# Side-chain substitutions in a minibinder against a Rad51-like protein

The starting design was a 63-residue minibinder, modelled along an exposed strand of the DNA recombination and repair protein Rad51-like C-terminal domain-containing protein from Anaerolinea thermolimosa.

Target: MNLAPYLDASTLVVFCGTQAVTHVANRLVAWLALRGPLGVIDAGNRLQPYRLAHFLREHTPQAEVFAQHIHLRRAFTAHQVVAALETTPALSTPLVVLDLLATFYDETLPLPQARVLLQRSLAHLERLRQTTPLFITVRPPSRPSRRDFLEAIYRSATVVFLDPEPSSALSQPHLL

Starting design: MISEEKILELALKLLKDYGEPLKKLGISLELFFQKEESAEKIKKYFKEKGFPADVVVDNEEEE

This is the structural model for those sequences.
Amino acid sequence: MNLAPYLDASTLVVFCGTQAVTHVANRLVAWLALRGPLGVIDAGNRLQPYRLAHFLREHTPQAEVFAQHIHLRRAFTAHQVVAALETTPALSTPLVVLDLLATFYDETLPLPQARVLLQRSLAHLERLRQTTPLFITVRPPSRPSRRDFLEAIYRSATVVFLDPEPSSALSQPHLL
Amino acid sequence: MISEEKILELALKLLKDYGEPLKKLGISLELFFQKEESAEKIKKYFKEKGFPADVVVDNEEEE
Repeated sequence: MNLAPYLDASTLVVFCGTQAVTHVANRLVAWLALRGPLGVIDAGNRLQPYRLAHFLREHTPQAEVFAQHIHLRRAFTAHQVVAALETTPALSTPLVVLDLLATFYDETLPLPQARVLLQRSLAHLERLRQTTPLFITVRPPSRPSRRDFLEAIYRSATVVFLDPEPSSALSQPHLL
Repeated sequence: MISEEKILELALKLLKDYGEPLKKLGISLELFFQKEESAEKIKKYFKEKGFPADVVVDNEEEE
């Protein structure tokens, strides 16, 4: 998979699945860090520094030089996801949002409030995509009550990449 | 809804688990809190451990 065409356009690239939020997420961040500065909003504890370092070292002995391109923000709640998006300026440096919907799937967050926060998040994603290459990983909810959140992300996406066959996801050399 | 106390606990665990590799890789880290006292506890932890991280106080109830 060649993602370079999506770096210069008004795009919102979505990766959806269990492999997307685990293995693809860290390879994607590494690939972008090798190319230049990026922001990462981690909503699901998906950035794994040891795995990230491994992927960087596949391409360079100077992983630390490129890892310094990463500005990581960790969001523990849906409110913090909105805050992180809201405070992101519309720049040309890429933004990665890891496991975007994880905090919206939290059943202790009442559904009407989750819907309002998601709509605010989508509005900021639309604002940002006009100048910022956006890369988002998500997973389906474990329960059907919040499936419409995933569908809203799909409707906003320029392109959606679904989890490949499990062995294929780990052996996609064109992704990095 | 996760309480501010739980957010602080999760943030400290993140730093315990990943603070050293984040520091070695030079990855800047930003965290969010609603209360200044929670932010000050994390800032103190950053200073004591030498982690390259920032803390943002965000009062969501005012929005």

The binder's first strand, Ser28 to Phe32, paired through its backbone with target Ile70, Leu72 and Arg74. Its first helix covered target Phe76 at one end and Pro49, Tyr50, Ala53 and Ala67 at the other. All structures and effects were obtained by computation, not by experiment. Substitutions refer to the binder, and each mutant was made from the incumbent, the best design so far.

1. In p.Ala11Val/p.Leu25Phe/p.Ala53Val, Ala11 had touched target Phe76, and Leu25 target Pro49, Ala53 and Ala67; the binder's own Ala53 had no stable contact. The combination was predicted to be a large loss for binding. Phe25 left target Pro49 and reached Arg57 and Glu64, suggesting that the ring fitted the leucine's site poorly.

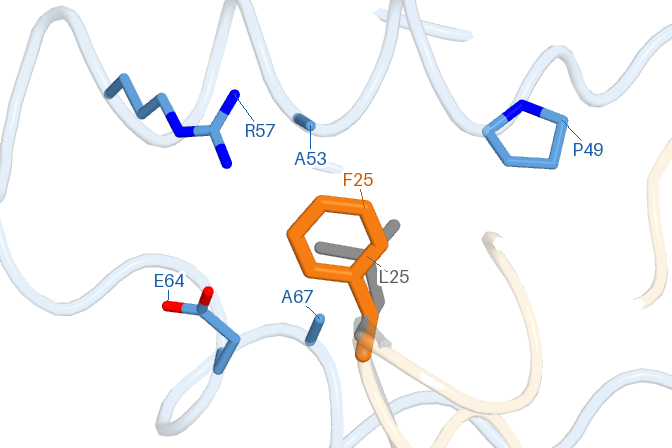
The p.Leu25Phe site, with the old side chain gray, the new one orange, and target Pro49, Ala53, Arg57, Glu64 and Ala67 blue. Each close-up shows one of several predicted models, with close polar atoms joined by dashes; a bond that most other predictions lack is treated as absent in the text.

2. Mutant p.Ile7Val/p.Leu31Ala shortened Ile7, which lay on target Phe76 and Thr77, and Leu31, which lay on target Arg74. The modelled association seemed to deteriorate sharply. No reliable pose emerged, perhaps because too much nonpolar surface had been removed.

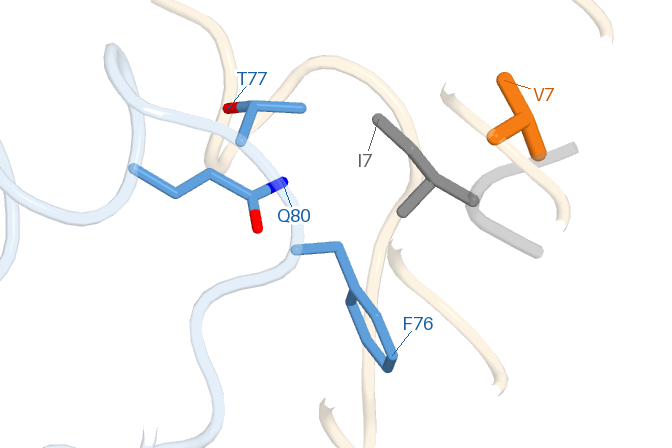
Substitution p.Ile7Val overlaid on the earlier pose, beside target Phe76 and Thr77.

3. In p.Tyr18Leu/p.Pro21Asp/p.Gly26Gln, Tyr18 and Pro21 had covered target Pro49 and Tyr50, the tyrosine also hydrogen-bonding to target Gln48, while Gly26 grazed target Gln68. It would seem that these substitutions left predicted affinity far lower. The binder could not be placed with confidence, so no contacts explained the loss.

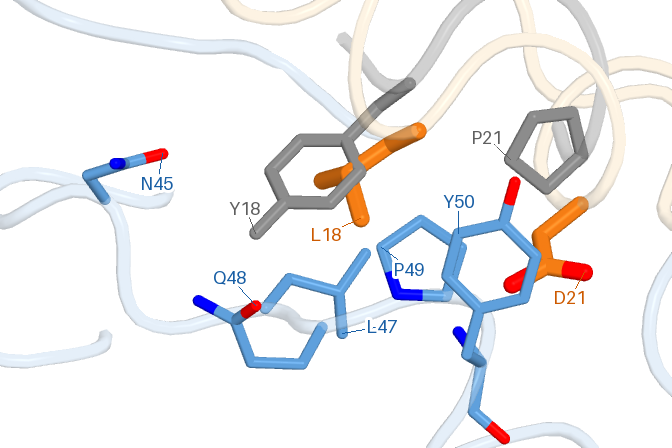
Substitutions p.Tyr18Leu/p.Pro21Asp overlaid on the earlier pose, near target Gln48, Pro49 and Tyr50.

4. Mutant p.Leu10Phe/p.Leu29Phe/p.Phe32Leu replaced leucines resting on target Phe76 and Leu72, respectively, and a ring lodged among target Arg73, Gln80, Ala83 and Ala84. Relative to the incumbent, it greatly weakened the computed association. The pose was uncertain; crowding at the former leucines and underfilling at position 32 were both plausible causes.

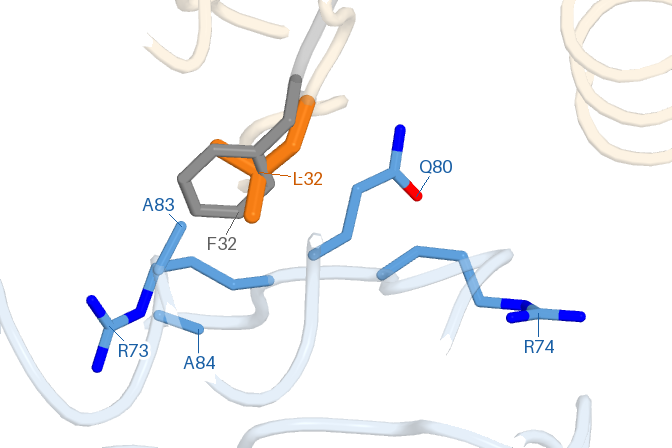
Substitution p.Phe32Leu among target Arg73, Gln80, Ala83 and Ala84.

5. In p.Met1Gly/p.Pro21Lys/p.Glu40Lys, Met1 had contacted target His79, Thr108 and Leu109, and Pro21 target Pro49 and Tyr50; Glu40 had no lasting contact. With these in place, predicted binding was stronger than for the incumbent, and all three were carried forward. Gly1 kept a backbone hydrogen bond to target Thr108, Lys21 preserved the proline's packing despite approaching target Arg57, and binder Glu61 gained contact with target His79. Removing the methionine may have made room there, although no substitution was isolated.

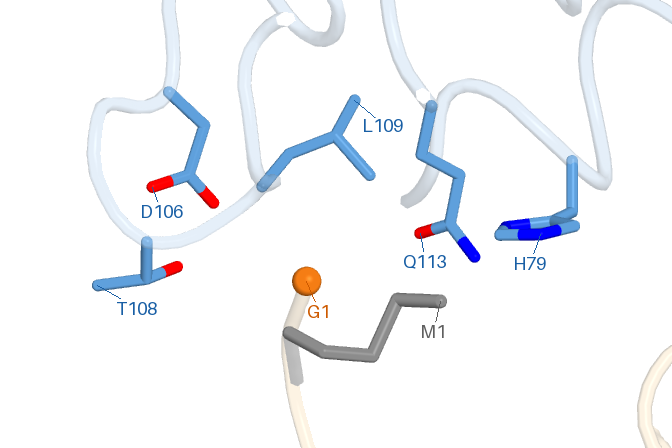
Substitution p.Met1Gly near target His79, Thr108 and Leu109.

6. Mutant p.Leu25Gln/p.Glu30Asp/p.Leu31Ala altered Leu25, on target Pro49, Ala53 and Ala67; Glu30, in the paired strand against target Arg73; and Leu31, now only brushing target Arg74 and Phe76. It was computed to be a large loss for binding. No dependable pose remained. Glutamine probably suited the nonpolar patch poorly, and aspartate generally disfavors strands.

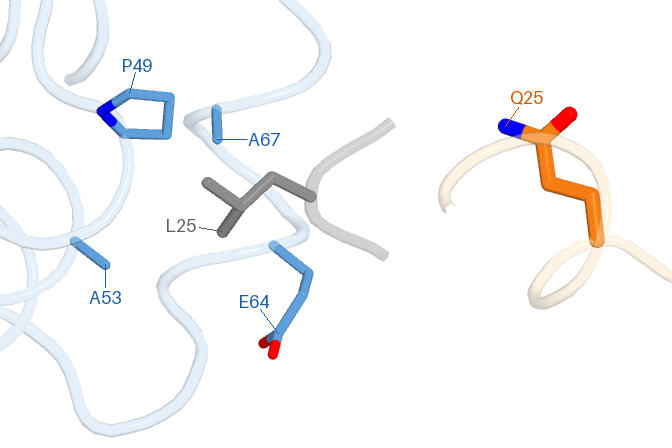
Substitution p.Leu25Gln overlaid on the earlier pose, near target Pro49, Ala53 and Ala67.

7. Mutant p.Leu25Ala/p.Glu30Arg truncated the leucine on that same patch and reversed the charge beside target Arg73. The predicted association seemed to deteriorate severely. The binder's placement was unresolved, and either lost packing or repulsion between arginines could have been responsible.

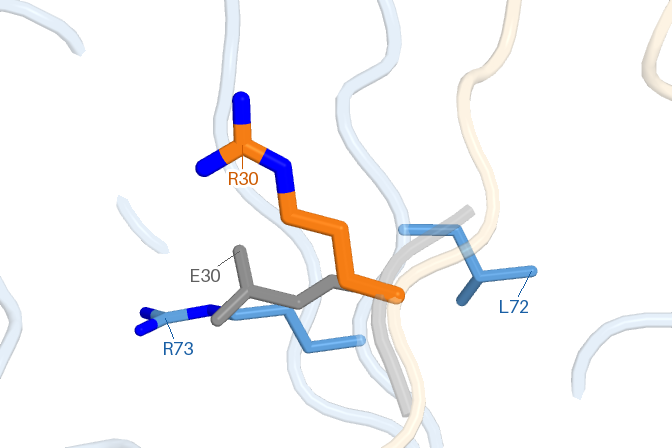
Substitution p.Glu30Arg overlaid on the earlier pose, beside target Leu72 and Arg73.

8. In p.Leu10Val/p.Leu29Arg/p.Leu31Phe, Leu10 had rested on target Phe76 and Leu29 on target Leu72, while Leu31 skimmed target Arg74 and Phe76. It would seem that the changes left computed affinity much lower. No credible pose resulted, possibly because arginine brought a charge into a hydrophobic contact.

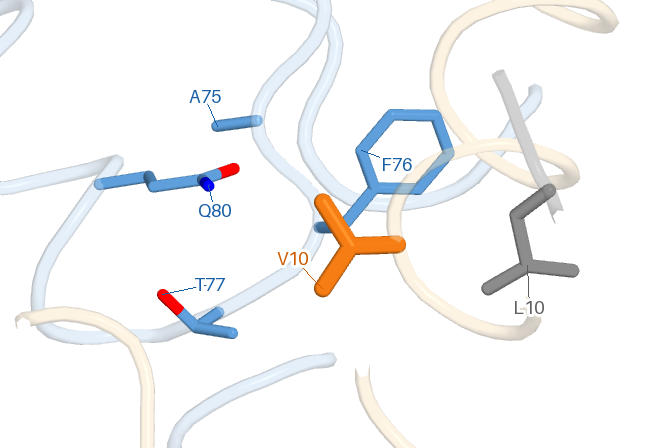
Substitution p.Leu10Val overlaid on the earlier pose, near target Phe76 and Thr77.

9. In p.Leu22Asn/p.Leu31Val/p.Glu60Ile, Leu22 had touched target Pro49, Leu31 had grazed target Arg74 and Phe76, and Glu60 had formed a salt bridge with target Arg120, close to Glu86. Relative to the incumbent, the mutant markedly weakened the modelled association. Asn22 still met target Pro49 and Ile60 reached target Ala83, but binder Tyr18 lost target Gln48 and Tyr50, and binder Leu14 lost target Arg74. A smaller residue at position 22 may have unsettled the helix.

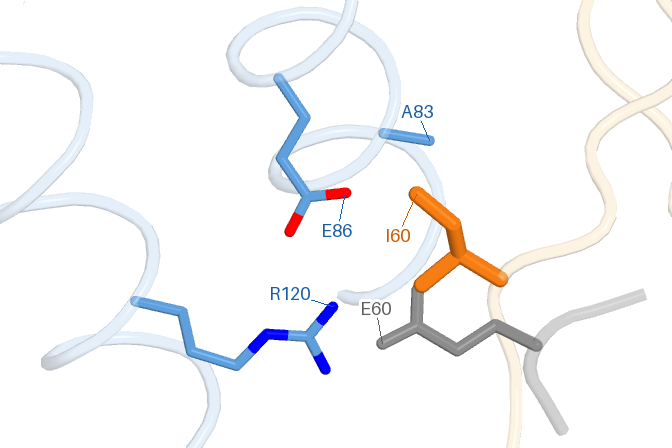
Substitution p.Glu60Ile with target Ala83, Glu86 and Arg120.

10. Mutant p.Leu22Val/p.Leu31Ala shortened the same two leucines, one on target Pro49 and one at the fringe of target Arg74 and Phe76. With it, predicted binding was far weaker than for the incumbent. No trustworthy pose was found. Given their modest contacts, these leucines may also have supported the binder's fold.

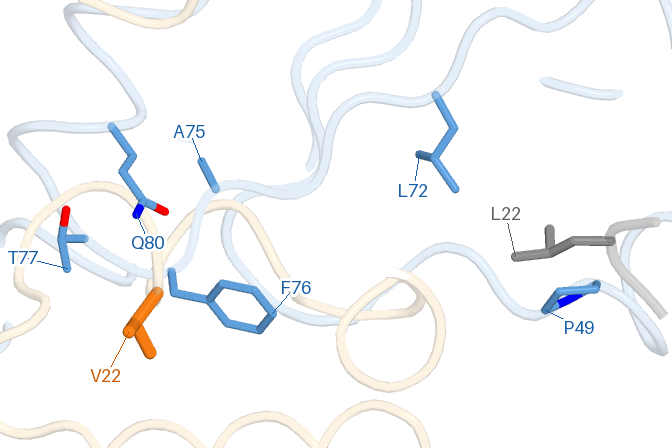
Substitution p.Leu22Val overlaid on the earlier pose, with target Pro49 and Leu72.

11. Mutant p.Leu25Phe/p.Leu29Ile replaced the leucine on target Pro49, Ala53 and Ala67 and the one on target Leu72. The pair was a large predicted loss for binding. Ile29 retained its partner, whereas Phe25 again left target Pro49, reaching Ala63 and Glu64. Both substitutions preserved hydrophobicity, so shape apparently mattered.

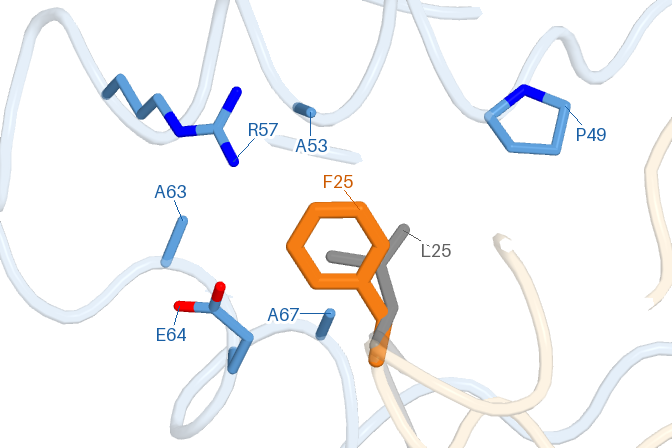
Substitution p.Leu25Phe among target Pro49, Ala53, Ala63, Glu64 and Ala67.

12. In p.Leu10Glu/p.Tyr18Lys/p.Ser28Pro, Leu10 had touched target Phe76, Tyr18 target Gln48, Pro49 and Tyr50, and Ser28 had hydrogen-bonded to target Ile70, His71 and Leu72. The computed association seemed to deteriorate. Glu10 stayed on target Phe76, and Lys18 bonded to target Asn45 and Leu47. Pro28 kept only the bond to target Leu72; lacking an amide hydrogen and a hydroxyl, it probably impaired strand pairing.

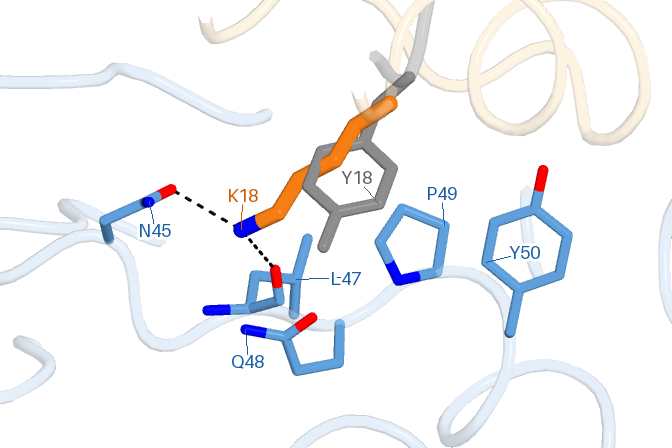
Substitution p.Tyr18Lys near target Asn45, Leu47, Gln48 and Pro49.

13. In p.Lys21Ile/p.Leu25Arg/p.Asp58Leu, Lys21 had lain on target Pro49 and Tyr50, Leu25 on the adjoining nonpolar patch, and Asp58 just within reach of target Ala83. It would seem that predicted affinity was left far lower. Ile21 kept its packing and Leu58 settled on target Ala83, but the pose shifted. Arg25 formed a salt bridge with target Glu64, close to the like-charged Arg57, which probably failed to repay the lost leucine contacts.

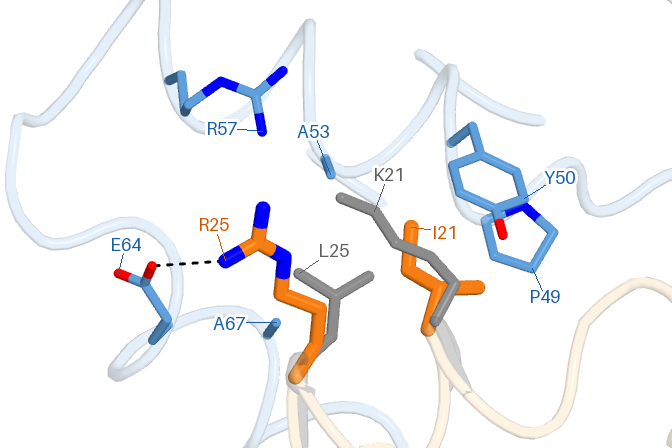
Substitutions p.Lys21Ile/p.Leu25Arg with target Pro49, Tyr50, Arg57 and Glu64.

14. Mutant p.Ile7Arg/p.Glu30Leu changed the isoleucine on target Phe76 and Thr77 and the glutamate against target Arg73. Relative to the incumbent, it greatly weakened the predicted association. The binder adopted a different pose, with Arg7 on target Thr158 and Leu30 on target Tyr154 and Val160, suggesting that it no longer complemented the original site.

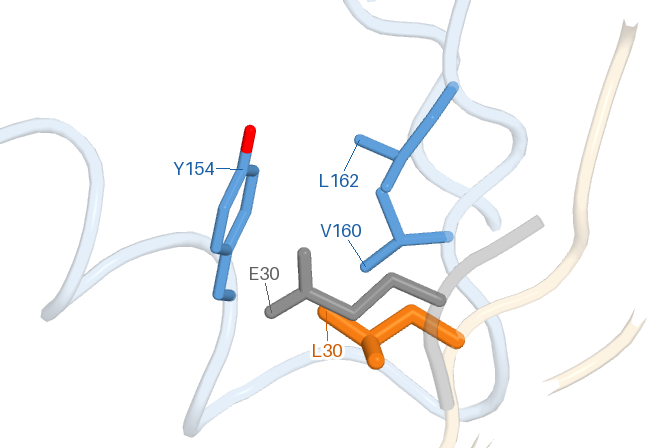
Substitution p.Glu30Leu near target Tyr154 and Val160, with the old binder overlaid on the new pose.

15. Mutant p.Tyr18Lys/p.Ala53Val replaced the tyrosine contacting target Gln48, Pro49 and Tyr50, and a loop alanine with no stable contact. With both in place, modelled binding was stronger than for the incumbent, and both were retained. Lys18 hydrogen-bonded to target Asn45 and the Leu47 backbone while still covering Pro49. Because binder Val53 made no persistent contact, the lysine was the likelier contributor, and its companions in mutant 12 may have masked a benefit.

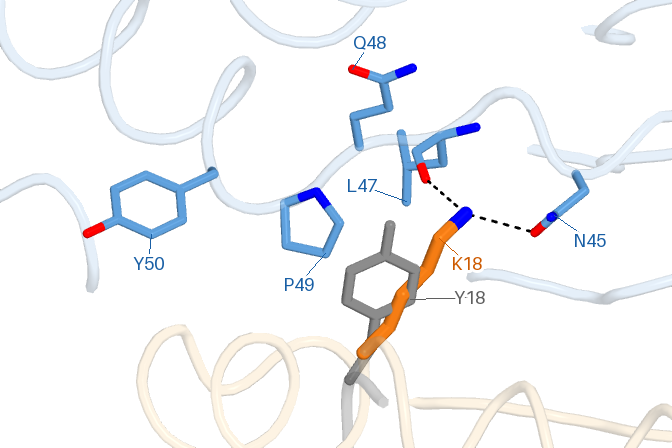
Substitution p.Tyr18Lys beside target Asn45, Leu47, Pro49 and Tyr50.

16. In p.Lys21Glu/p.Ser28Pro/p.Lys41Glu, Lys21 had touched target Pro49, Ser28 had bonded to target Ile70, His71 and Leu72, and Lys41 had no regular target partner. The set was a predicted loss for binding. Glu21 remained on target Pro49, but Pro28 made none of the serine's hydrogen bonds, again implicating disrupted strand pairing.

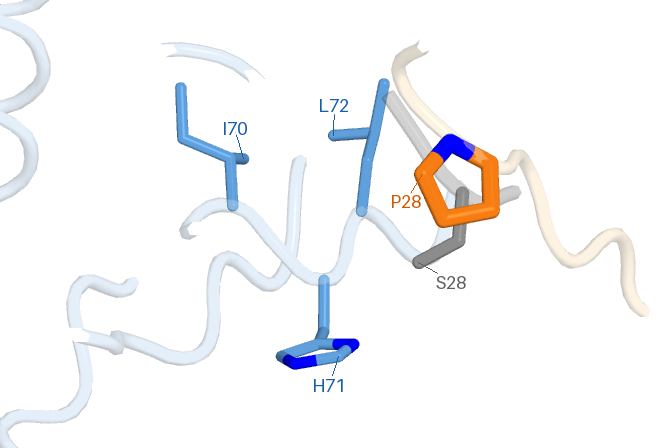
Substitution p.Ser28Pro opposite target Ile70, His71 and Leu72.

17. In p.Gly1His/p.Ala11Val/p.Glu30Trp, Gly1 had bonded to target Thr108, Ala11 had touched target Phe76, and Glu30 had run alongside target Leu72 to Arg74. The modelled association seemed to deteriorate greatly. Val11 kept its contact and Trp30 added a hydrogen bond to target His71, but His1 lost the bonds to target Thr108, and binder Ser28 its backbone pairing with target Ile70. The added bulk may have loosened the fit.

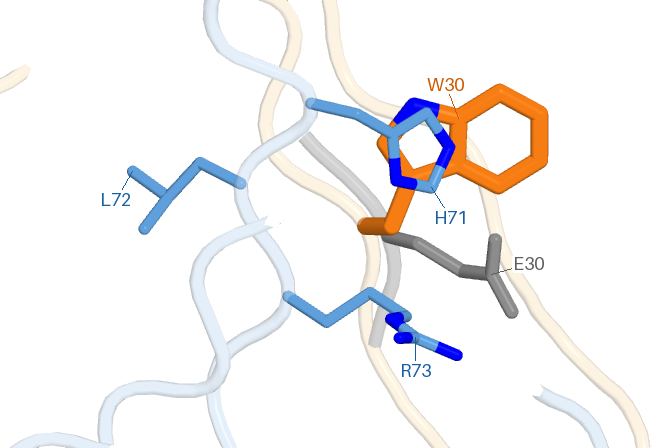
Substitution p.Glu30Trp against target His71, Leu72 and Arg73.

18. In p.Lys24Glu/p.Asp58Val/p.Glu61Lys, Lys24 had brushed target Glu64, and Asp58 target His79 and Ala83; Glu61 by then had no stable contact. Relative to the incumbent, the mutant strengthened the predicted association and was adopted. Glu24 formed a salt bridge with target Arg57 despite the nearby Glu64, Val58 nestled against target His79, Gln80 and Ala83, and binder Glu30 gained a salt bridge with target Arg73. These additions probably outweighed some lost packing around target Phe76 and Thr77, though their shares could not be separated.

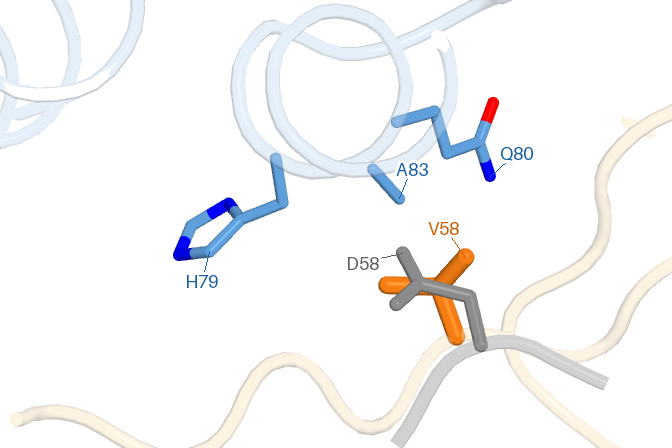
Substitution p.Asp58Val beside target His79, Gln80 and Ala83.

19. In p.Ser28Gly/p.Phe32Met/p.Glu60Arg, Ser28 had bonded to the target strand, Phe32 had sat among target Arg73, Gln80, Ala83 and Ala84, and Glu60 had hydrogen-bonded to target Thr77 and Gln80. With these substitutions, computed binding was far weaker than for the incumbent. Gly28 lost the strand bonds, Met32 lost target Arg73 and Ala83, Arg60 bonded instead to target His79, and binder Gly1 released target Thr108. Weakening both ends of the binder strand was a plausible cause.

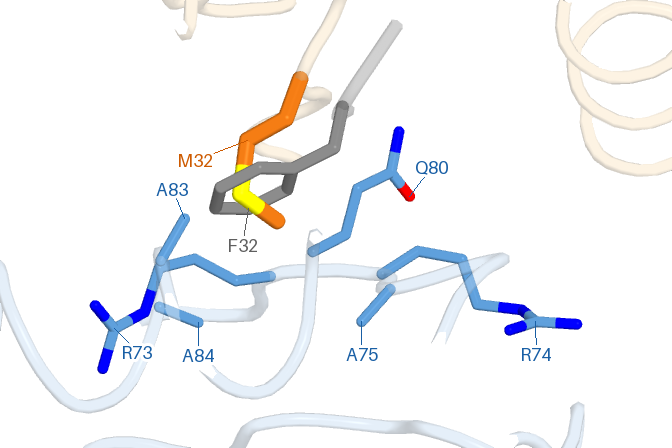
Substitution p.Phe32Met among target Arg73, Ala75, Gln80, Ala83 and Ala84.

Mutant 18 was the best design overall, with a confidently modelled interface and far better predicted binding than the starting design. It carried p.Met1Gly/p.Tyr18Lys/p.Pro21Lys/p.Lys24Glu/p.Glu40Lys/p.Ala53Val/p.Asp58Val/p.Glu61Lys.

Final design: GISEEKILELALKLLKDKGEKLKELGISLELFFQKEESAKKIKKYFKEKGFPVDVVVVNEKEE

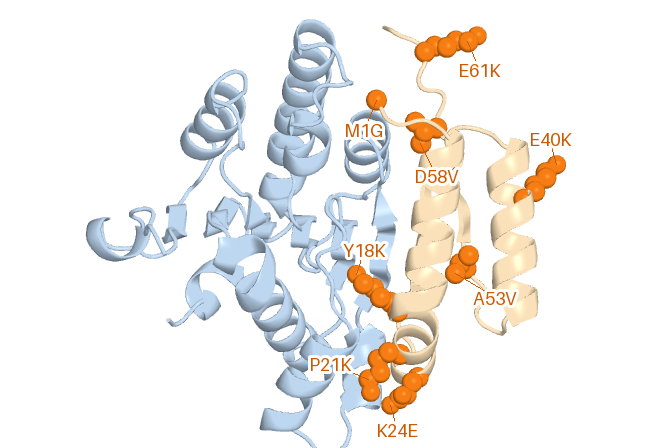
The final complex, with the target pale blue, the binder pale orange, and side chains differing from the start as orange spheres.

The predictions favored a binder that paired a strand with target Ile70 to Arg74 and flanked it with closely fitted nonpolar side chains. On that strand, they favored a hydrogen-bonding serine at 28, leucines at 29 and 31, glutamate at 30 beside target Arg73, and phenylalanine at 32. On the binder helix, they favored Ile7 and Leu10 over target Phe76, and Leu22 and Leu25 around target Pro49.

Predicted gains came around this core, with glycine at binder position 1, a long hydrogen-bond donor at 18, an acid at 24 facing target Arg57, and valine at 58 against target His79 and Ala83. Because substitutions always came in groups, these assignments remained inferences. The predictions argued against proline or glycine at 28, replacing Glu30 or Phe32, and shrinking, enlarging or charging the core aliphatic residues, especially Leu25, where every aromatic, small, polar or charged replacement accompanied a large loss.